The target is a thioredoxin domain-containing protein from a Candidatus Aminicenantes bacterium, possibly one domain of a longer chain.

Its sequence is: MDERKTLKTICFHCGATNRFPAEAVAKGKRILCGRCHNALPEPGAVLDLSPERVYILVKNGGVPILFEFYSNECPHCLRMKPILERLARRRAGEIMVARVNVDQYPELASGYGINSVPTFIIVNRGTEIDRFSGSKEEMEFSLWVASRT

The starting binder, a 93-residue minibinder, is: MKKIKLKKILKSKMTLEELEKRVQRIIDEFLYLNVGPYGSAKIALERLDDGSVIIYVEVFIDEKAVKENEGKNFNESAVTEENIKKILEKFLQ

Modelled complex:
């Protein structure tokens, strides 16, 4: 990772886009939002989100977001999880990777037209760029994300 | 240091700035998945009179570093002109 690279994330509390140097992440220190001073989401984590946090991320639009809609008893979702985790770490500070449990939040899933799991949706600047349902091999999945983010 | 040079012509209505970012991201991800941090690419784009775009790609692979990293599942042989052209064609649609 380039030492001078600037990373971005969105604050879950106030919705502000925050920029910070890549070195700050390496130390394990909590990074605070420059606007509201609450802790920022951990860069490189796969984030399990409530509907409120989904709304905040989509509304901001300053960081591309990869959403997975999943359920607890989903074999394809289980197969995709390590692929998603590796992608999230690799793209830390470039995209945000988030998951929404459809069993827990069925109305949110219905609002996004989720008919099967897993469904992956890429959102940028508040707009859905692309989606697909089901699983993919890691190369194809990762290149699909790269080409849309 | 291994170098791979290629060019690919395609039709696209994207601006050169948008296309450059997308191409760079695709190639960076492809290189990372095959040779980790030991591959990189420079790209340049040129729009032709008929609206098509030439994409010039120069890939650099630190072969010594790839060889020296034990326990990695690198696949340097997958990093070829042909494969890079194929992924650009597939993912720039």
């Amino acid at each position: 990772m380039d030492e001078r690279k600037t990373l971005k994330t969105i604050c879950f509390h106030c919705g502000a886009t925050n920029r910070f140097p890549a070195e700050a992440v390496a130390k394990g220190k909590r990074i605070l939002c420059g606007r509201c001073h609450n802790a920022l989401p951990e860069p490189g984590a796969v984030l399990d989100l409530s509907p409120e946090r989904v709304y905040i991320l989509v509304k901001n639009g300053g960081v591309p977001i990869l959403f997975e809609f999943y359920s607890n008893e989903c074999p394809h979702c289980l197969r995709m999880k390590p692929i998603l985790e590796r992608l999230a770490r690799r793209r830390a500070g470039e995209i945000m990777v988030a998951r929404v449990n459809v069993d827990q939040y069925p109305e949110l899933a219905s609002g996004y037209g989720i008919n099967s799991v897993p469904t992956f949706i890429i959102v940028n600047r508040g707009t859905e760029i692309d989606r697909f349902s089901g699983s993919k091999e890691e190369m194809e999945f990762s290149l699909w994300v790269a080409s849309r983010t | 240091m291994k170098k791979i040079k290629l060019k690919k012509i395609l039709k696209s209505k994207m601006t050169l700035e948008e296309l450059e970012k997308r191409v760079q991201r695709i190639i960076d991800e492809f290189l990372y998945l095959n040779v980790g941090p030991y591959g990189s690419a420079k790209i340049a784009l040129e729009r032709l009179d008929d609206g098509s775009v030439i994409i010039y790609v120069e890939v650099f692979i630190d072969e010594k570093a790839v060889k020296e990293n034990e326990g990695k599942n690198f696949n340097e042989s997958a990093v070829t002109e042909e494969n890079i052209k194929k992924i650009l064609e597939k993912f720039l649609q």

The site is mostly helical, taking in the target's Arg90, Arg91 and the stretch from Glu138 to Arg148. All structures and binding effects here are computed predictions, not experimental findings. Each variant is compared with the reference, the best design up to that point. Changes are always to the binder, which faces the site with its first and third helices.

The binder's Phe91, in the third helix, rests against the target's Leu143, Trp144 and Ser147. Is phenylalanine 91 to serine a gain, a loss or a wash? A large predicted loss. Serine only grazes Leu143 and Ser147, and the binder's Glu29 stops packing against the target's Arg90, Ser142 and Leu143. A small polar group probably leaves this greasy patch uncovered.

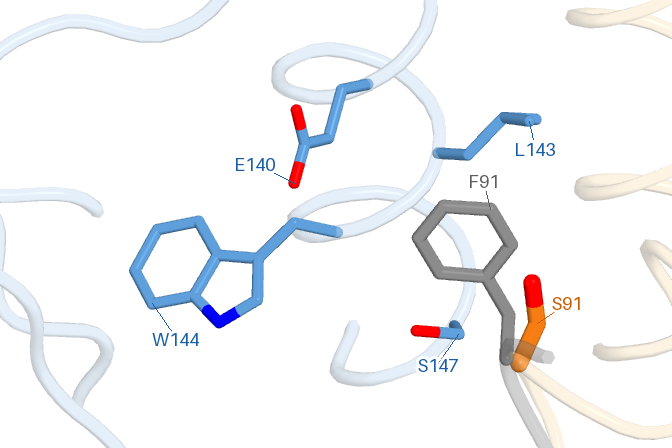
Phenylalanine 91 to serine near the target's Leu143, Trp144 and Ser147, with the old side chain gray, the new one orange and target residues blue. Only one of the repeated predictions is pictured each time, with dashes for its possible hydrogen bonds; the text follows the consensus of the predictions, so the two can differ.

What happens to binding if the same ring gives way to a branched side chain, phenylalanine 91 to valine? Predicted binding falls sharply. Valine reaches only the target's Ser147, and the salt bridge from the binder's Lys90 to the target's Glu140 disappears. Being hydrophobic is apparently not enough without reach.

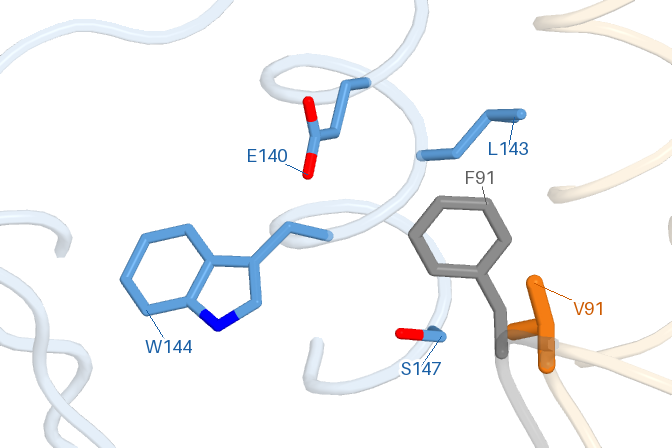
Phenylalanine 91 to valine, with the target's Glu140, Leu143, Trp144 and Ser147.

The binder's Asn34, in the first helix, just brushes the target's Met139. How would you characterise the outcome of asparagine 34 to methionine? Modelled binding is essentially unchanged, so the reference stays. Methionine also makes only glancing contact with Met139, so its extra hydrophobicity seems to go unused.

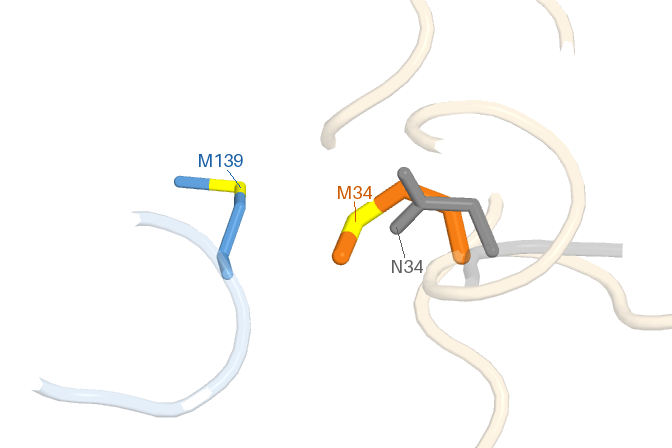
Asparagine 34 to methionine beside the target's Met139.

The binder's Phe30 lies against that Met139, one helical turn from the lightly touching Asn34. Will phenylalanine 30 to serine with asparagine 34 to phenylalanine let the binder engage more strongly? No, far less strongly in the prediction. The new Phe34 does settle on Met139, but Ser30 only skims Met139 and Leu143, and the binder's Ile87 loses the target's Leu143. A ring at 34 may be no substitute for one at 30, though neither change is tested alone.

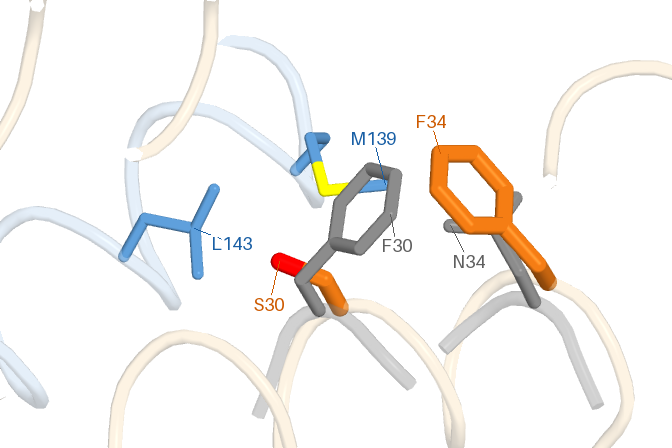
Phenylalanine 30 to serine and asparagine 34 to phenylalanine, with the target's Met139 and Leu143.

Back at the binder's ring over the target's Leu143, Trp144 and Ser147, is phenylalanine 91 to tyrosine a gain, a loss or a wash? A predicted wash, and the reference stands. Tyrosine covers the same residues, which suggests that the aromatic ring does the work and the hydroxyl is merely tolerated.

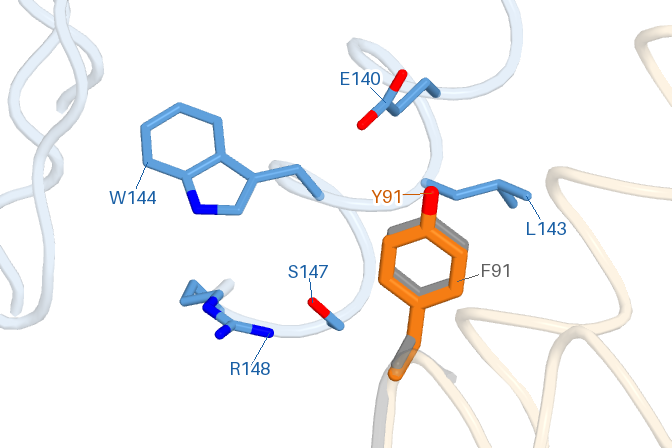
Phenylalanine 91 to tyrosine among the target's Leu143, Trp144, Ser147 and Arg148.

The binder's Arg22, in the first helix, leans on the target's Ser147 and hydrogen-bonds to its backbone. What happens to binding with arginine 22 to glutamate? It is expected to drop steeply. Glutamate still touches Ser147, but the hydrogen bond is gone. Backbone carbonyls near the end of a helix welcome a positive hydrogen-bond donor, and glutamate probably fails because it offers the opposite.

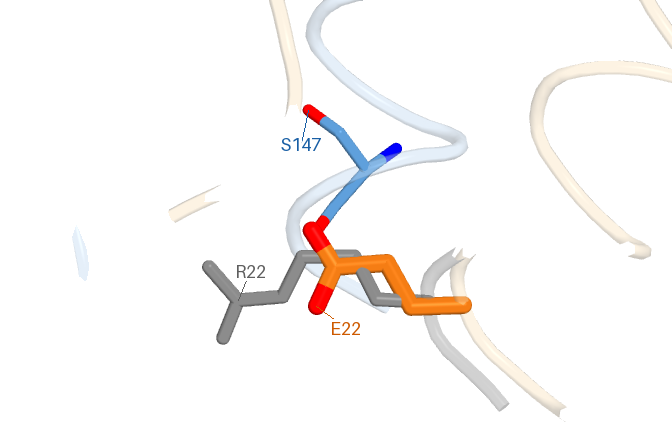
Arginine 22 to glutamate beside the target's Ser147.

Near Arg22 and its bond to the target's Ser147, the binder's Arg25 sits close to a like charge, the target's Arg91. How would you describe the outcome of arginine 22 to proline with arginine 25 to glutamate? Predicted binding is severely impaired, and the variant cannot be placed reliably on the target. Proline cannot donate the hydrogen bond and tends to disrupt helices, which could mask any benefit of reversing the charge at 25.

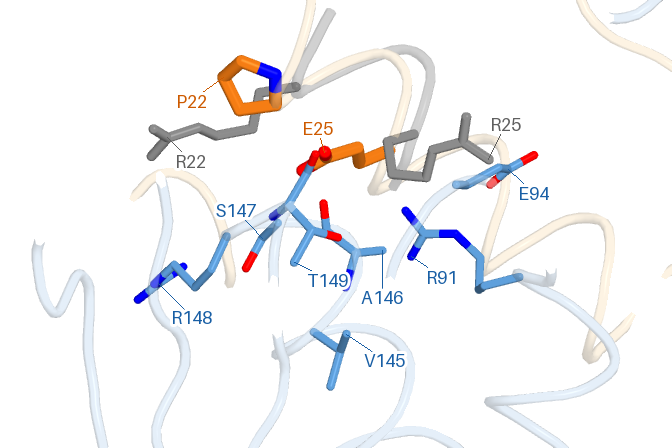
Arginine 22 to proline and arginine 25 to glutamate, laid onto the earlier design's pose near the target's Arg91, Glu94 and Ser147.

The binder's Glu29 forms a salt bridge with the target's Arg90 and lies against Ser142, Leu143 and Ala146, while Asn34 hardly reaches Met139. Will glutamate 29 to aspartate with asparagine 34 to leucine strengthen engagement? Yes, predicted binding improves, and this variant becomes the reference, carrying both changes forward.

The shorter Asp29 keeps the salt bridge but leaves Ser142, Leu143 and Ala146, and Leu34 packs against Met139. The binder's Ile26 gains the target's Ala146, the backbone of its Asp28 hydrogen-bonds to Arg90, and its Arg25 comes near that same positive residue. The helix may sit more snugly with a shorter acid and an added hydrophobic contact, but the credit cannot be divided.

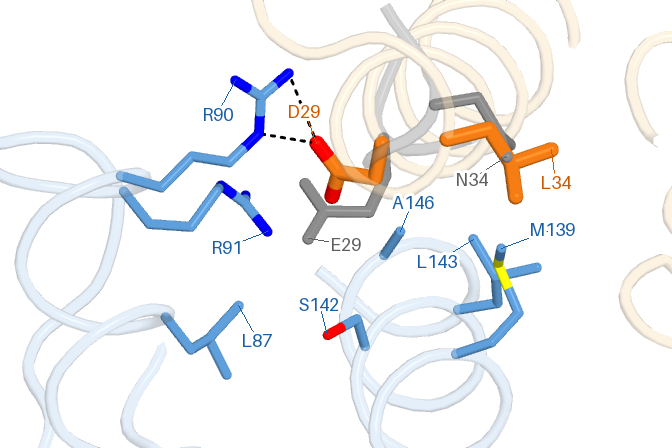
Glutamate 29 to aspartate and asparagine 34 to leucine, with the target's Arg90, Met139, Ser142, Leu143 and Ala146.

In this reference, the binder's Tyr32 rests on the target's Arg90, and Phe91 meets Glu140, Leu143, Trp144 and Ser147. Is tyrosine 32 to aspartate with phenylalanine 91 to isoleucine a gain, a loss or a wash? A heavy predicted loss, with no trustworthy binding arrangement. Losing the ring at 91 could explain it, as with valine, so the effect of aspartate at 32 remains unknown.

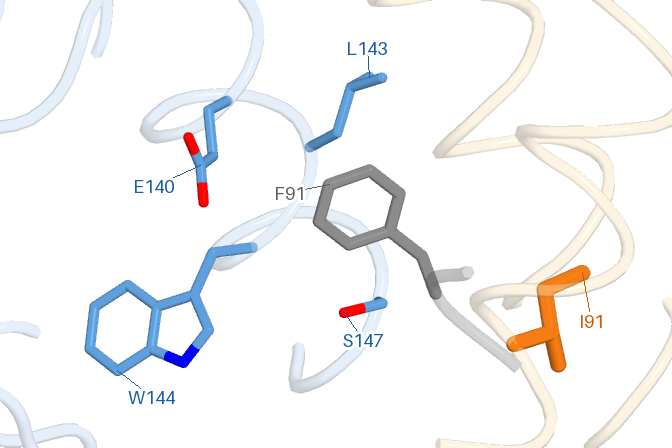
Phenylalanine 91 to isoleucine, laid onto the earlier design's pose by the target's Glu140, Leu143, Trp144 and Ser147.

The binder's Ile26, in the first helix, touches the target's Ala146 and Ser147, next to the patch under Phe91. What happens with isoleucine 26 to valine and phenylalanine 91 to leucine? Computed binding decreases greatly. Val26 keeps its neighbours, but Leu91 retains only Ser147. The binder's Arg22 no longer packs on Ser147, and its Lys90 loses the salt bridge to Glu140. New hydrogen bonds, from the binder's Asp29 to Ser142 and its Gln93 backbone to Arg148, do not compensate. The missing ring is again the likelier cause.

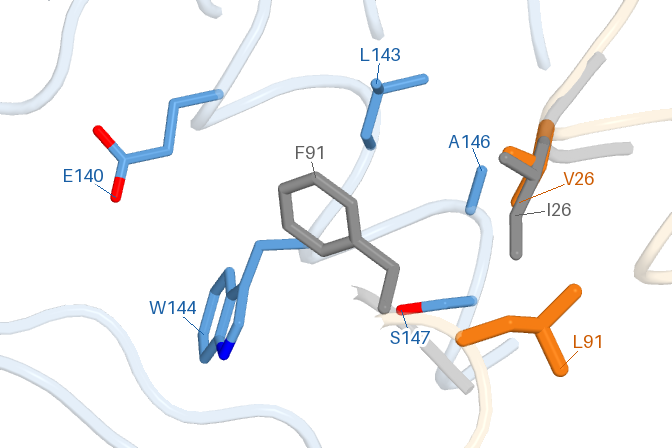
Isoleucine 26 to valine and phenylalanine 91 to leucine, with the target's Leu143, Trp144, Ala146 and Ser147.

The reference's Arg22 bonds to the backbone of the target's Ser147 and now lies along Arg148 too. How would you characterise arginine 22 to glutamate in this setting? Binding is again predicted to be badly impaired, this time without a dependable placement. The changes at 29 and 34 apparently cannot make up for the lost donor and reversed charge.

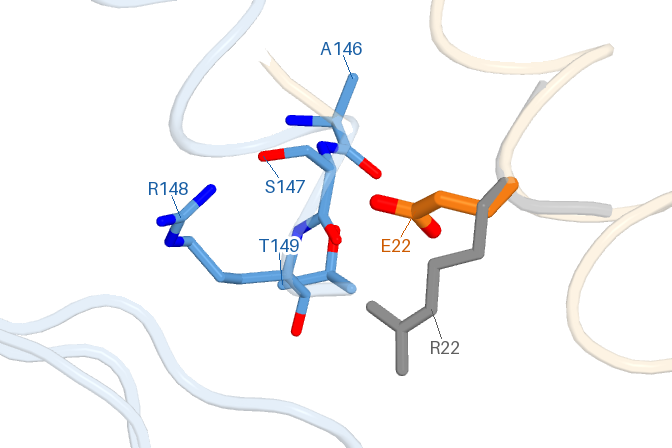
Arginine 22 to glutamate, laid onto the earlier design's pose near the target's Ser147, Arg148 and Thr149.

The binder's Leu33, in the first helix, contacts the target's Glu138 and Met139, and its Ile87, in the third, contacts Leu143. Will leucine 33 to arginine with isoleucine 87 to valine give a stronger hold? No, the predicted hold is much weaker, and no convincing complex emerges. Either a charge against Met139 or a shorter reach toward Leu143 might be responsible.

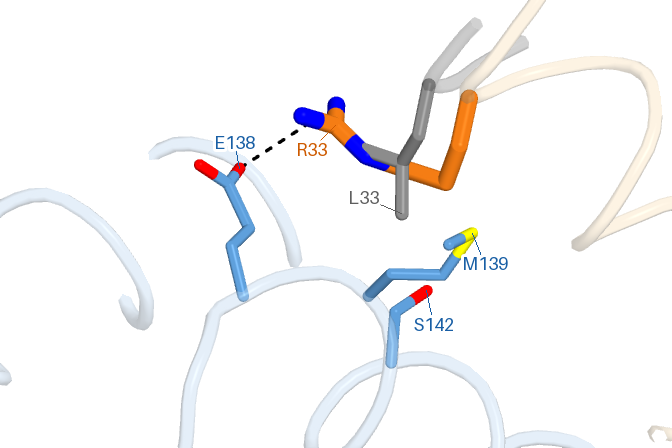
Leucine 33 to arginine, with the target's Glu138, Met139 and Ser142.

The binder's Arg22 holds the target's Ser147 and Arg148, while Phe30 covers Met139 and Leu143. Is arginine 22 to histidine with phenylalanine 30 to glutamate a gain, a loss or a wash? A large modelled loss, with the binder sitting differently. His22 touches Ala146 and Ser147 without the backbone hydrogen bond, and Glu30 forms a salt bridge with the target's Arg90. That bridge seems a poor trade for the original contacts, though the two changes cannot be separated.

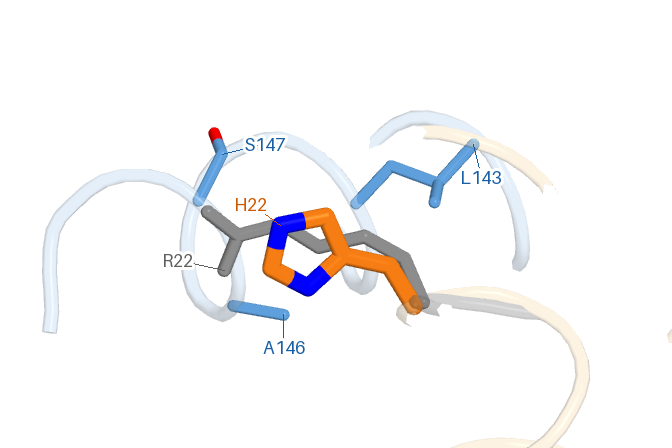
Arginine 22 to histidine, with the old binder laid onto the new pose near the target's Leu143, Ala146 and Ser147.

Return to the binder's Leu33, against the target's Glu138 and Met139. What happens with leucine 33 to arginine alone? Predicted binding falls sharply, and the binder's position is uncertain. This change suffices without valine at 87. Although arginine could in principle pair with Glu138, the spot appears to need compact hydrophobic packing.

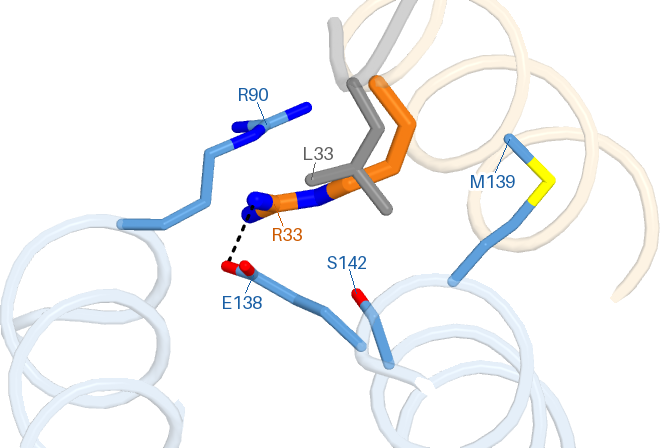
Leucine 33 to arginine, with the target's Arg90, Glu138, Met139 and Ser142.

The binder's Ile26 sits on the target's Ala146 and Ser147, and Phe30 on Met139 and Leu143. How would you describe isoleucine 26 to threonine with phenylalanine 30 to glutamate? Expected binding is greatly impaired, with no reliable fit to the target. Both changes put polar groups where hydrophobic ones pack. Burying an acid at 30 is plausibly costly, but threonine's share is unknown.

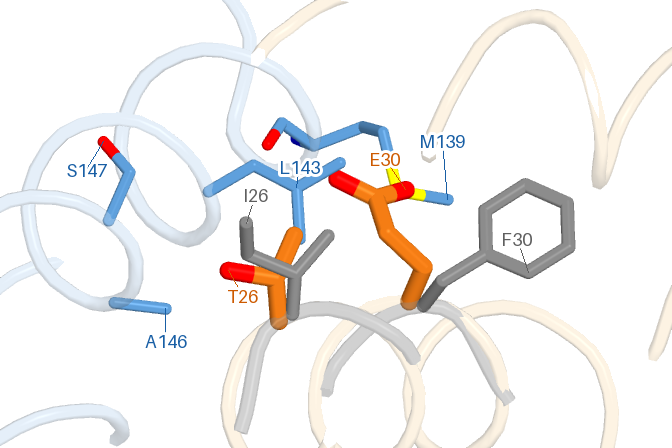
Isoleucine 26 to threonine and phenylalanine 30 to glutamate, laid onto the earlier design's pose by the target's Met139, Leu143, Ala146 and Ser147.

The binder's Asp28 makes a backbone hydrogen bond to the target's Arg90, and Leu34 rests on Met139. Will aspartate 28 to glutamate with leucine 34 to arginine tighten binding? No, predicted binding weakens, though less drastically than in the other losses. Arg34 still meets Met139, but Glu28 has no consistent target contact. The binder's Phe30 loses Leu143, and its Arg25 moves away from Arg90. Either change may have nudged the helix out of place.

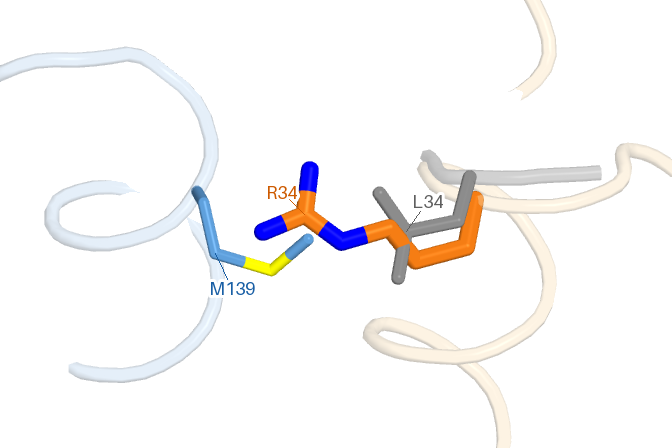
Leucine 34 to arginine beside the target's Met139.

The reference still has Ile26 against the target's Ala146 and Ser147. Is isoleucine 26 to valine alone a gain, a loss or a wash? A predicted gain, and the variant becomes the reference. Valine keeps the same partners, while the binder's Arg22 gains the target's Thr149 and its Leu92 gains Ser147. The smaller side chain may let the helices approach more closely. This also points to leucine at 91 as the cause of the earlier paired loss.

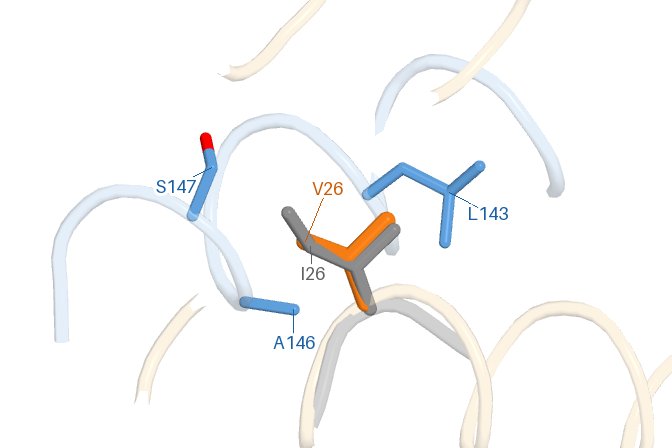
Isoleucine 26 to valine, with the target's Leu143, Ala146 and Ser147.

This variant, carrying Val26, Asp29 and Leu34, is the best overall. It is predicted to bind far better than the start, through a confidently modelled interface.

Its sequence is: MKKIKLKKILKSKMTLEELEKRVQRVIDDFLYLLVGPYGSAKIALERLDDGSVIIYVEVFIDEKAVKENEGKNFNESAVTEENIKKILEKFLQ

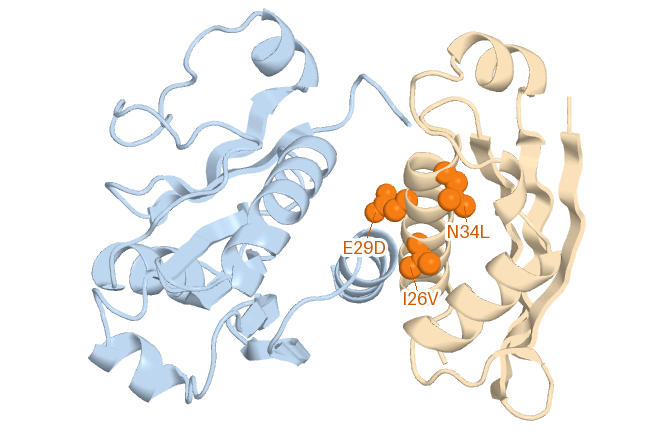
The whole final complex, with the target pale blue, the binder pale orange and the side chains that differ from the start as orange spheres.

The predictions favor hydrophobic cover for the target's Met139, Leu143 and Trp144. That means an aromatic ring at binder position 91, either phenylalanine or tyrosine, and leucine at 33. Phe30 and Ile87 complete the cover, although they are only ever changed in pairs. At 26, valine suits the target's Ala146 and Ser147 better than isoleucine.

Around this patch, the predictions favor the binder's Arg22, which ends up bonding to the backbones of the target's Ser147 and Arg148. They also favor Asp29, facing the target's Arg90, together with Leu34 on Met139. The best design keeps its Tyr32 against Arg90 and its Lys90 paired with the target's Glu140.

The changes to avoid, on these predictions, are small or aliphatic residues at 91, glutamate at 22, arginine at 33 and probably polar residues at 30.